Q: The target is a GyrI-like small molecule binding domain-containing protein from Enterococcus.

Target sequence: MFEPTKPRHSDVPFDVVPEHMQQEIWHMIFMRPMKGLPLTSPQRFHFFKNKIAGTLSVVYSQSDPYFSDGITAPYVEAYKDIEFPKAMYVYDDGNELLMTLDEKPV

Starting nanobody, with each chain numbered sequentially as shown: QVQLVESGGGLVQAGGSLRLSCAASGFNASTLPMAWYRQAPGKEREWVAAIFSFFRSTKYADSVKGRFTISRDNAKNTVYLQMNSLKPEDTAVYYCYVFPDDPYWGQGTQVTVSA

The predicted pose of the binder on its target:
Amino acid sequence: MFEPTKPRHSDVPFDVVPEHMQQEIWHMIFMRPMKGLPLTSPQRFHFFKNKIAGTLSVVYSQSDPYFSDGITAPYVEAYKDIEFPKAMYVYDDGNELLMTLDEKPV
Amino acid sequence: QVQLVESGGGLVQAGGSLRLSCAASGFNASTLPMAWYRQAPGKEREWVAAIFSFFRSTKYADSVKGRFTISRDNAKNTVYLQMNSLKPEDTAVYYCYVFPDDPYWGQGTQVTVSA
């Protein structure tokens, strides 16, 4: 049901999560190991800045079946003042996939 | 039009090495994540490695960690998979993969590892 060929939409402003970061987050969903693990809605993303190390970490997960992983990258000077959201979600609404900051009812 | 062309496959003895290449056209390979997948006879296609542009990071399947390295040459618009310490279970057709708006696969390159 959570298929990579569904239309993808985002209502997350680019000054909240930069466009190319949103693009790479989409790919984190679809470039995972596919060893029979179904992708389920929602996909959850949590952002963590480490100002001492100069890094941004994104922890991404799903609940059932449970999966969690993370990626850490240095952030460039242009992003040092961006206040990333605490959480971001990707939902499957049946016809399309929606990236949003709004946690929807289960 | 997006095109991916794999090359570098062949027959190699266990313990040997190969380097696969994925020449990309129709998009800038340095701006999108790219991945390698493989498919052994009678098995489903499985993910092997990915390289991310913005996060400047690589990820590997557990079965290949420490043996395989994914890398990118932006000047040649090409992604590589360096395969070391090859095992017979690495025998498969290897596919390059990118997903701009739709998924695109290369035609694949055969890797055969003999005992």

A: All structures and binding effects here are computed predictions, not laboratory measurements.

Q: I would be grateful to learn whether the nanobody's Phe54Ser/Ser57Val/Lys59Asn/Asp101Tyr variant is expected to keep, gain or lose binding.

A: It is likely to lose a great deal, so the start remains the reference, our best design so far. In the binder's CDR2, Phe54 lies against target Met21, Glu24 and Tyr79, Ser57 touches target Ile71, and Lys59 forms a salt bridge with target Asp69. Binder Asp101 has no steady partner. The variant cannot be placed reliably; losing the ring and the positive charge may both matter.

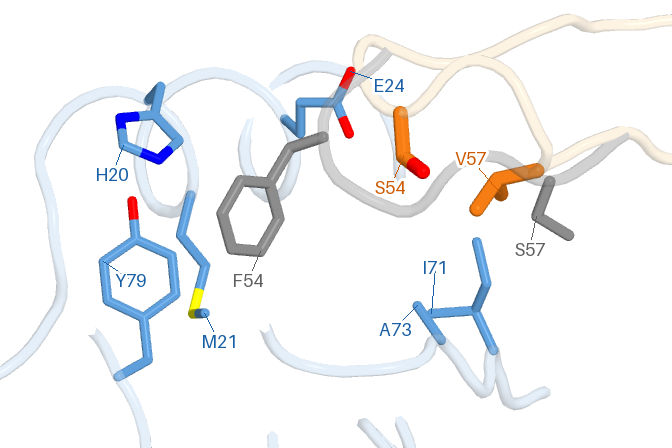
Phe54Ser and Ser57Val overlaid on the reference pose near target Met21, Glu24, Ile71 and Tyr79, with old side chains gray, new ones orange and target residues blue. Here and below, any dashes link polar atoms that lie close in one sampled model; only those that persist from model to model count as bonds in the text.

Q: What's the verdict on Phe54Asp?

A: Unfavourable, with weaker predicted binding, so Phe54 stays. No dependable pose emerges. Aspartate removes the ring that covers target Met21 and Tyr79 and would put a negative charge near target Glu24, both plausible costs.

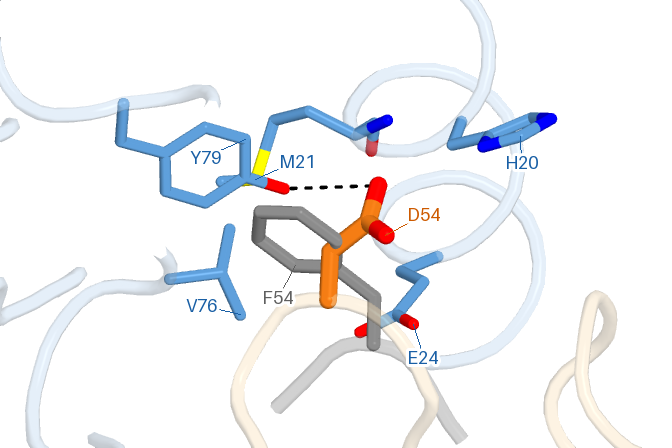
Phe54Asp beside target His20, Met21, Glu24 and Tyr79.

Q: What happens to binding in the Phe54Thr variant?

A: It likely goes down, and the reference stands. The pose is again uncertain. Threonine is uncharged, so repulsion cannot explain both single edits; the shared loss of a broad aromatic surface seems a better explanation.

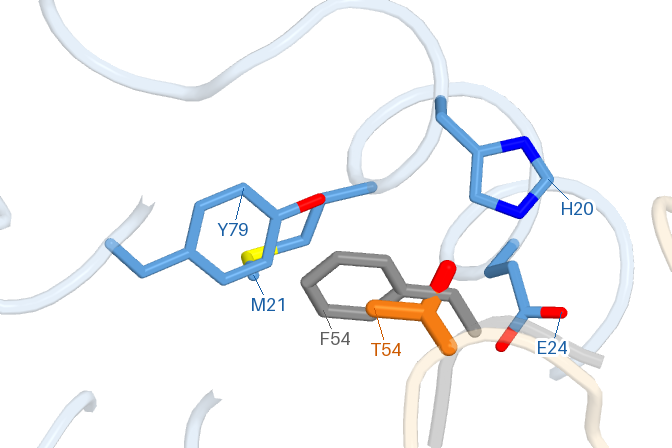
Phe54Thr with target His20, Met21, Glu24 and Tyr79.

Q: Is Phe52Tyr/Ser53Gly/Phe55Tyr/Phe99Trp likely to be harmful to binding?

A: Yes, likely very harmful, and none of it is kept. Binder Phe52 and Phe55 both meet target Glu24 and Met28, the binder's Ser53 backbone hydrogen-bonds to that glutamate, and Phe99 in CDR3 rests on target Pro4 and Arg8. Added hydroxyls, a more flexible backbone or a larger ring could each disturb this fit, but the variant has no trustworthy pose to consult.

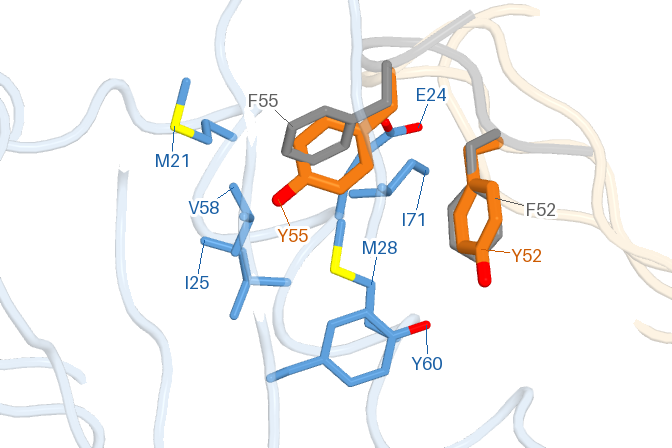
Phe55Tyr and Phe52Tyr overlaid on the reference pose near target Glu24, Met28, Val58 and Ile71.

Q: Is Pro33Tyr/Phe54Met/Phe55Tyr/Arg56Met expected to keep, gain or lose binding?

A: It is expected to lose heavily, leaving the reference unchanged. Pro33 in CDR1 sits against target Glu24 and His27, while binder Arg56 only grazes target Pro74 and Val76. Tyrosine at 33 might crowd the target helix just as the packing at binder positions 54 and 55 changes, though the new arrangement is unresolved.

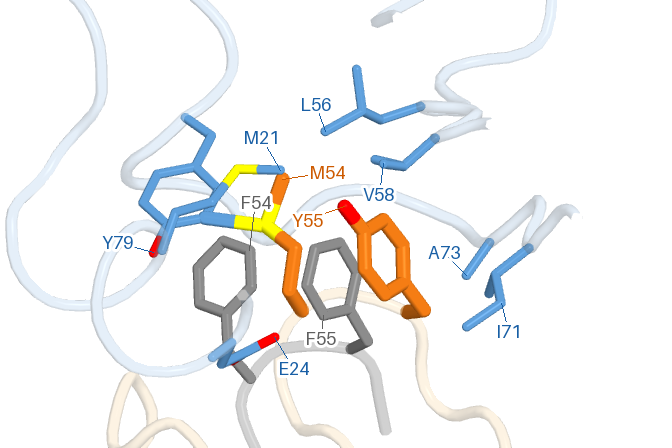
Phe55Tyr and Phe54Met among target Met21, Glu24, Val58 and Tyr79.

Q: What's the verdict on Phe52Thr?

A: Unfavourable: modelled binding weakens, so Phe52 stays. Its ring spans Glu24, His27 and Met28 on the target helix. The variant's contacts are uncertain, but a short, branched threonine probably cannot cover that stretch.

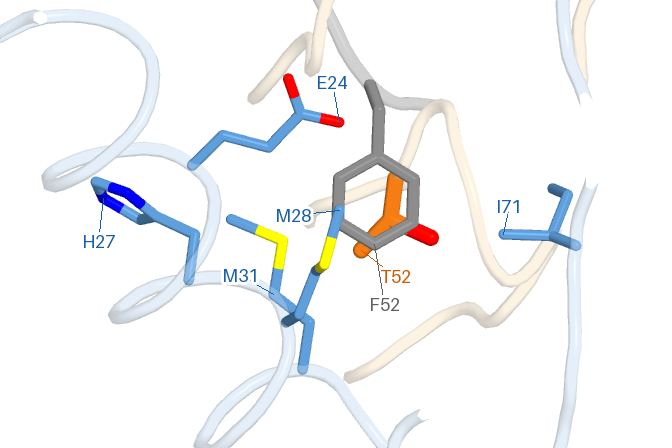
Phe52Thr facing target Glu24, His27, Met28 and Met31.

Q: What happens to binding with Tyr97Trp?

A: It likely goes up, and this variant becomes the reference. Both rings at this CDR3 position lie against target Met31, and the larger indole may cover the methionine better. Elsewhere, binder Phe54 gains contact with target Pro18, and binder Asp101 gains a backbone hydrogen bond to target Arg8, so some benefit could be indirect.

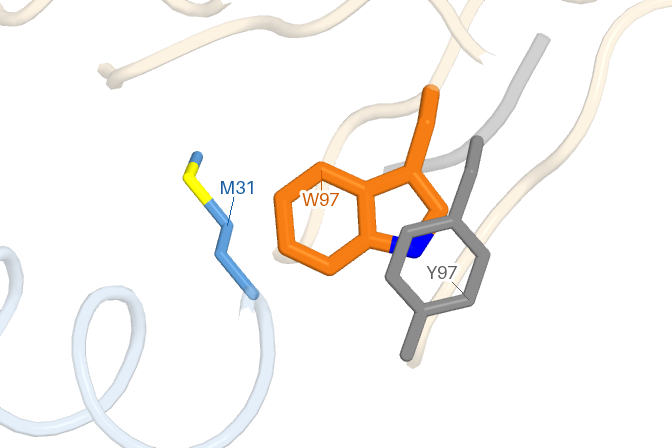
Tyr97Trp next to target Met31.

Q: Is Thr31Ser/Ser53Tyr/Phe54Met/Asp101Gln likely to harm binding?

A: Yes, the predicted harm is large, and the edits are dropped. Binder Thr31 has no stable contact, while binder Ser53 and Asp101 make backbone hydrogen bonds to target Glu24 and Arg8 respectively. The variant finds no convincing placement. Losing the ring at 54 fits the earlier steps, although this step cannot isolate it.

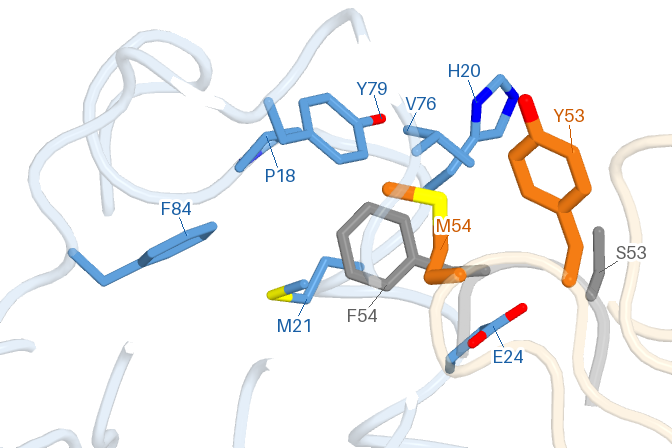
Phe54Met and Ser53Tyr near target Pro18, Met21, Glu24 and Tyr79.

Q: I would be grateful to learn whether Phe99Leu is expected to keep, gain or lose binding.

A: Likely to gain, so Leu99 joins Trp97 in the reference. Leucine retains the contacts with target Pro4, Arg8, His27 and Phe30, including the backbone hydrogen bond to His27. Binder Pro100 gains a backbone hydrogen bond to target Arg8, and binder Ala35 and Pro103 reach target Met31 and Thr5, while CDR2 loses contacts with target Pro18 and Val76. A smaller hydrophobic side chain may let CDR3 settle closer.

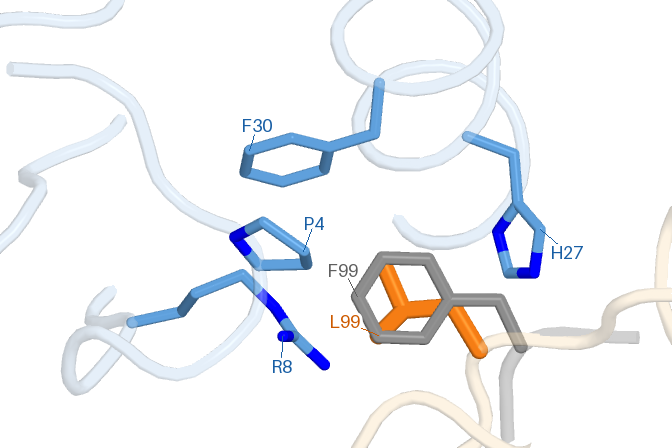
Phe99Leu among target Pro4, Arg8, His27 and Phe30.

Q: What's the verdict on Phe54Tyr?

A: Neutral. Predicted binding is about the same, and the reference keeps Phe54. Tyrosine preserves the packing against target Met21, Glu24 and Tyr79 and the backbone hydrogen bond to Glu24, and also touches target His20. This suggests that the ring matters and a hydroxyl is tolerated.

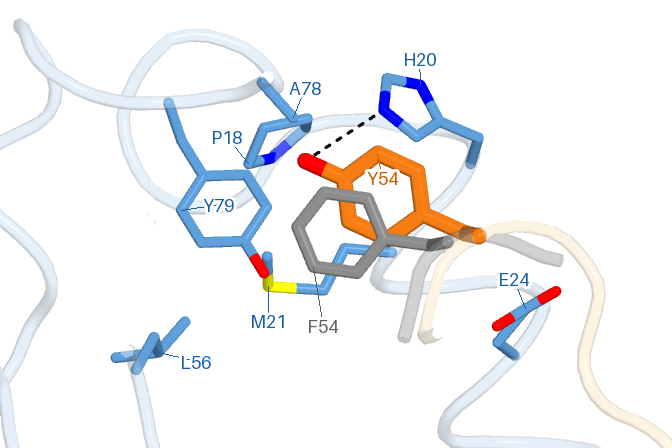
Phe54Tyr beside target His20, Met21, Glu24 and Tyr79.

Q: What happens to binding in the Leu32Phe variant?

A: It likely stays put, and the edit is not adopted. Either side chain at this CDR1 position touches target Gln23. Binder Phe54 picks up target His20, but the extra bulk brings no evident advantage.

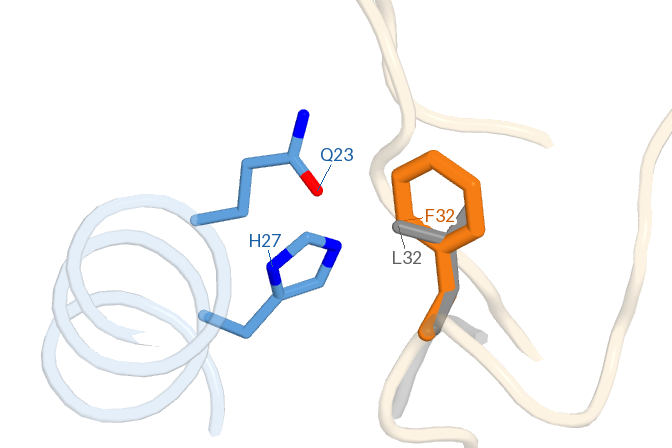
Leu32Phe near target Gln23 and His27.

Q: Is Ser53Leu/Phe54Val/Leu99Gly/Pro103Leu likely to be harmful?

A: Yes, binding is predicted to fall sharply, so the reference holds. These edits remove the binder's ring at 54 and its side chain at 99, and replace the proline that rests on target Pro4 and Thr5. No reliable pose results, but losing packing in both CDR2 and CDR3 is a reasonable guess at the cause.

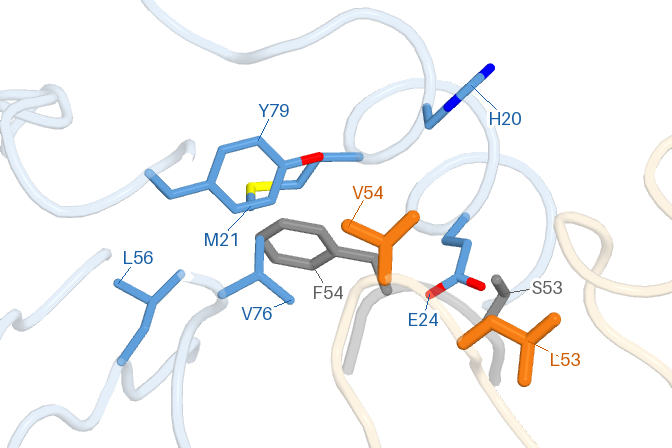
Phe54Val and Ser53Leu with target His20, Met21, Glu24 and Tyr79.

Q: Should I expect Phe55Tyr alone to keep, gain or lose binding?

A: It is likely to lose binding, so Phe55 stays. That ring nestles among target Met21, Met28, Val58, Ile71 and Ala73. Tyrosine occupies much the same site but loses both its packing and its backbone hydrogen bond with target Glu24, although binder Ser53 gains a hydrogen bond there. A polar hydroxyl probably suits this hydrophobic pocket poorly.

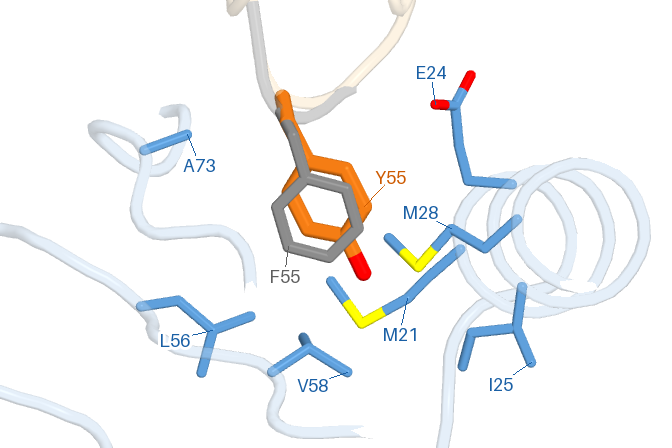
Phe55Tyr amid target Met21, Glu24, Met28, Leu56 and Val58.

Q: What's the verdict on Pro33Ala/Ser53Lys/Phe54Tyr/Asp101Asn?

A: Very favourable: predicted binding improves greatly, and all four edits enter the reference. Binder Ala33 keeps target Glu24 and His27 but releases Met31, and binder Tyr54 trades target Met21 for His20. The backbone hydrogen bonds from 53 and 54 to target Glu24, and from 101 to target Arg8, persist. Elsewhere, binder Phe52 gains target His27, binder Phe55 exchanges target Ile71 for Ile25, and binder Ala35 loses target Met31. Framework Tyr37 shifts its hydrogen bond from the backbone of target Phe30 to that of Met31.

Those shifts do not obviously explain so large a gain. Charge may contribute, since lysine adds a positive charge near target Glu24 and asparagine removes a negative one from the binder, but no salt bridge appears at 53. No single edit earns the credit, and Phe54Tyr alone looks neutral.

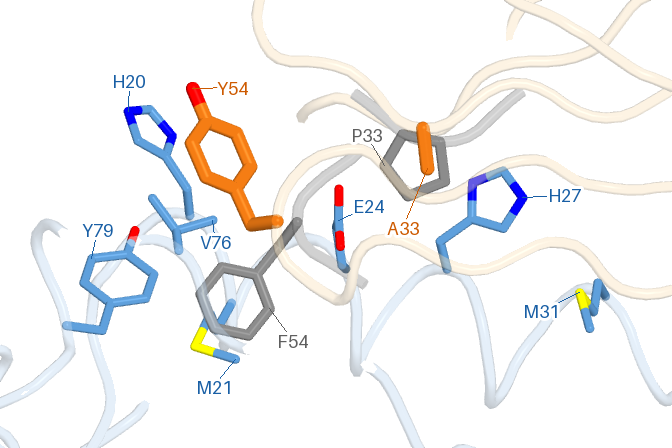
Phe54Tyr and Pro33Ala along target His20, Glu24, His27, Met31 and Tyr79.

Q: What happens to binding with Thr31Leu/Ala35Gln/Lys59Met/Leu99Gly?

A: It likely goes far down, and nothing carries forward. In the reference, binder Thr31 touches target His20 and binder Ala35 just brushes target His27. Methionine at 59 cannot keep the salt bridge to target Asp69, and glycine at 99 has no side chain to offer target Arg8, Trp26 and Phe30. Either loss could matter, but the variant's placement is uncertain.

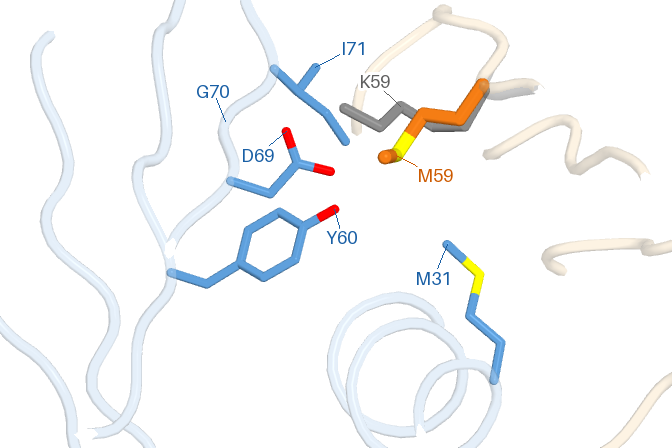
Lys59Met overlaid on the reference pose beside target Asp69, Gly70 and Ile71.

Q: Is Leu99Phe likely to be harmful to binding?

A: Yes, likely harmful, so Leu99 stays. Phenylalanine keeps leucine's partners and adds target Pro4 and His27, and binder Ala35 regains target Met31. However, binder Phe52 and Trp97 lose target His27, and framework Trp47 loses target Met31. The larger ring seems to make its contacts at its neighbours' expense.

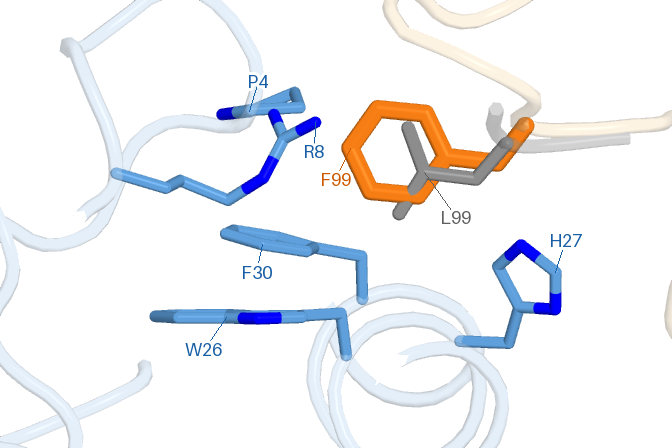
Leu99Phe among target Pro4, Arg8, Trp26, His27 and Phe30.

Q: On the current reference, is Phe55Tyr expected to keep, gain or lose binding?

A: It is expected to lose a great deal, and the reference is unchanged. Binder Phe55 now contacts target Met21, Glu24, Ile25, Met28, Phe47, Leu56 and Val58. With tyrosine, no credible pose is found. As before, the hydroxyl probably fits badly in such nonpolar surroundings.

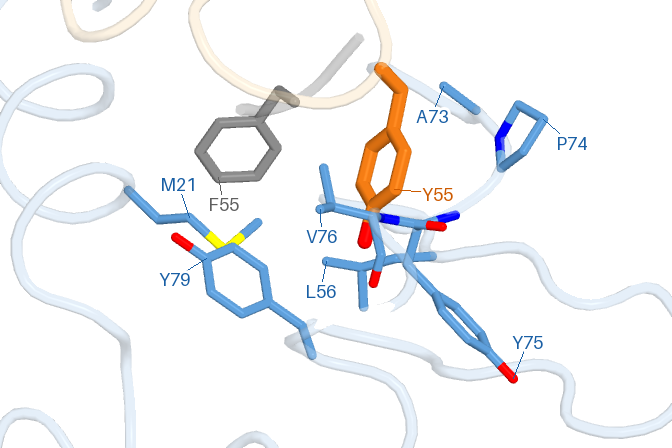
Phe55Tyr overlaid on the reference pose near target Met21, Leu56, Ala73 and Tyr79.

Q: Which design comes out best overall?

A: The one carrying Pro33Ala/Ser53Lys/Phe54Tyr/Tyr97Trp/Phe99Leu/Asp101Asn. Its predicted binding is far better than the start's, and its interface is modelled with confidence.

Final sequence: QVQLVESGGGLVQAGGSLRLSCAASGFNASTLAMAWYRQAPGKEREWVAAIFKYFRSTKYADSVKGRFTISRDNAKNTVYLQMNSLKPEDTAVYYCWVLPNDPYWGQGTQVTVSA

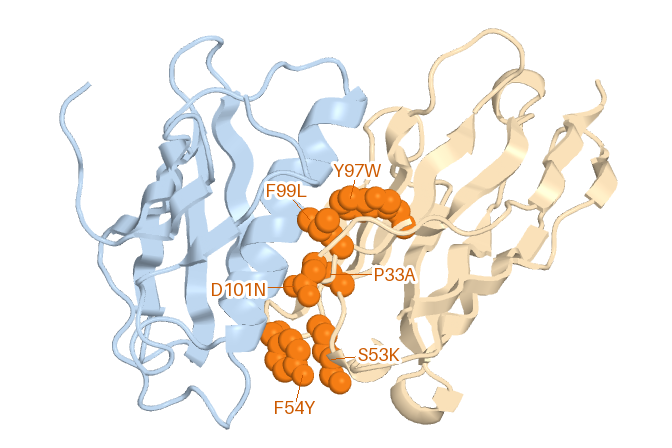
The whole final complex, with the target pale blue, the binder pale orange and side chains that differ from the start as orange spheres.

Q: What does this target want from a binder?

A: The predictions favour hydrophobic packing along the target helix from His20 to Met31. In the binder's CDR2, that means phenylalanine at 52 across the helix, phenylalanine or tyrosine at 54 beside target Tyr79, and phenylalanine at 55 in the nonpolar pocket. In CDR3, they favour tryptophan over tyrosine at 97, against target Met31, and leucine over phenylalanine at 99, beside target Phe30.

Polar contacts frame this packing: backbone hydrogen bonds run from binder 53 to 55 to target Glu24 and from binder 100 and 101 to target Arg8, and binder Lys59, never edited alone, pairs with target Asp69. Binder Ala33, Lys53 and Asn101 are supported only as a group with Tyr54. The predictions argue against small polar residues at 52 or 54, a hydroxyl on the ring at 55 and, less certainly, glycine at 99.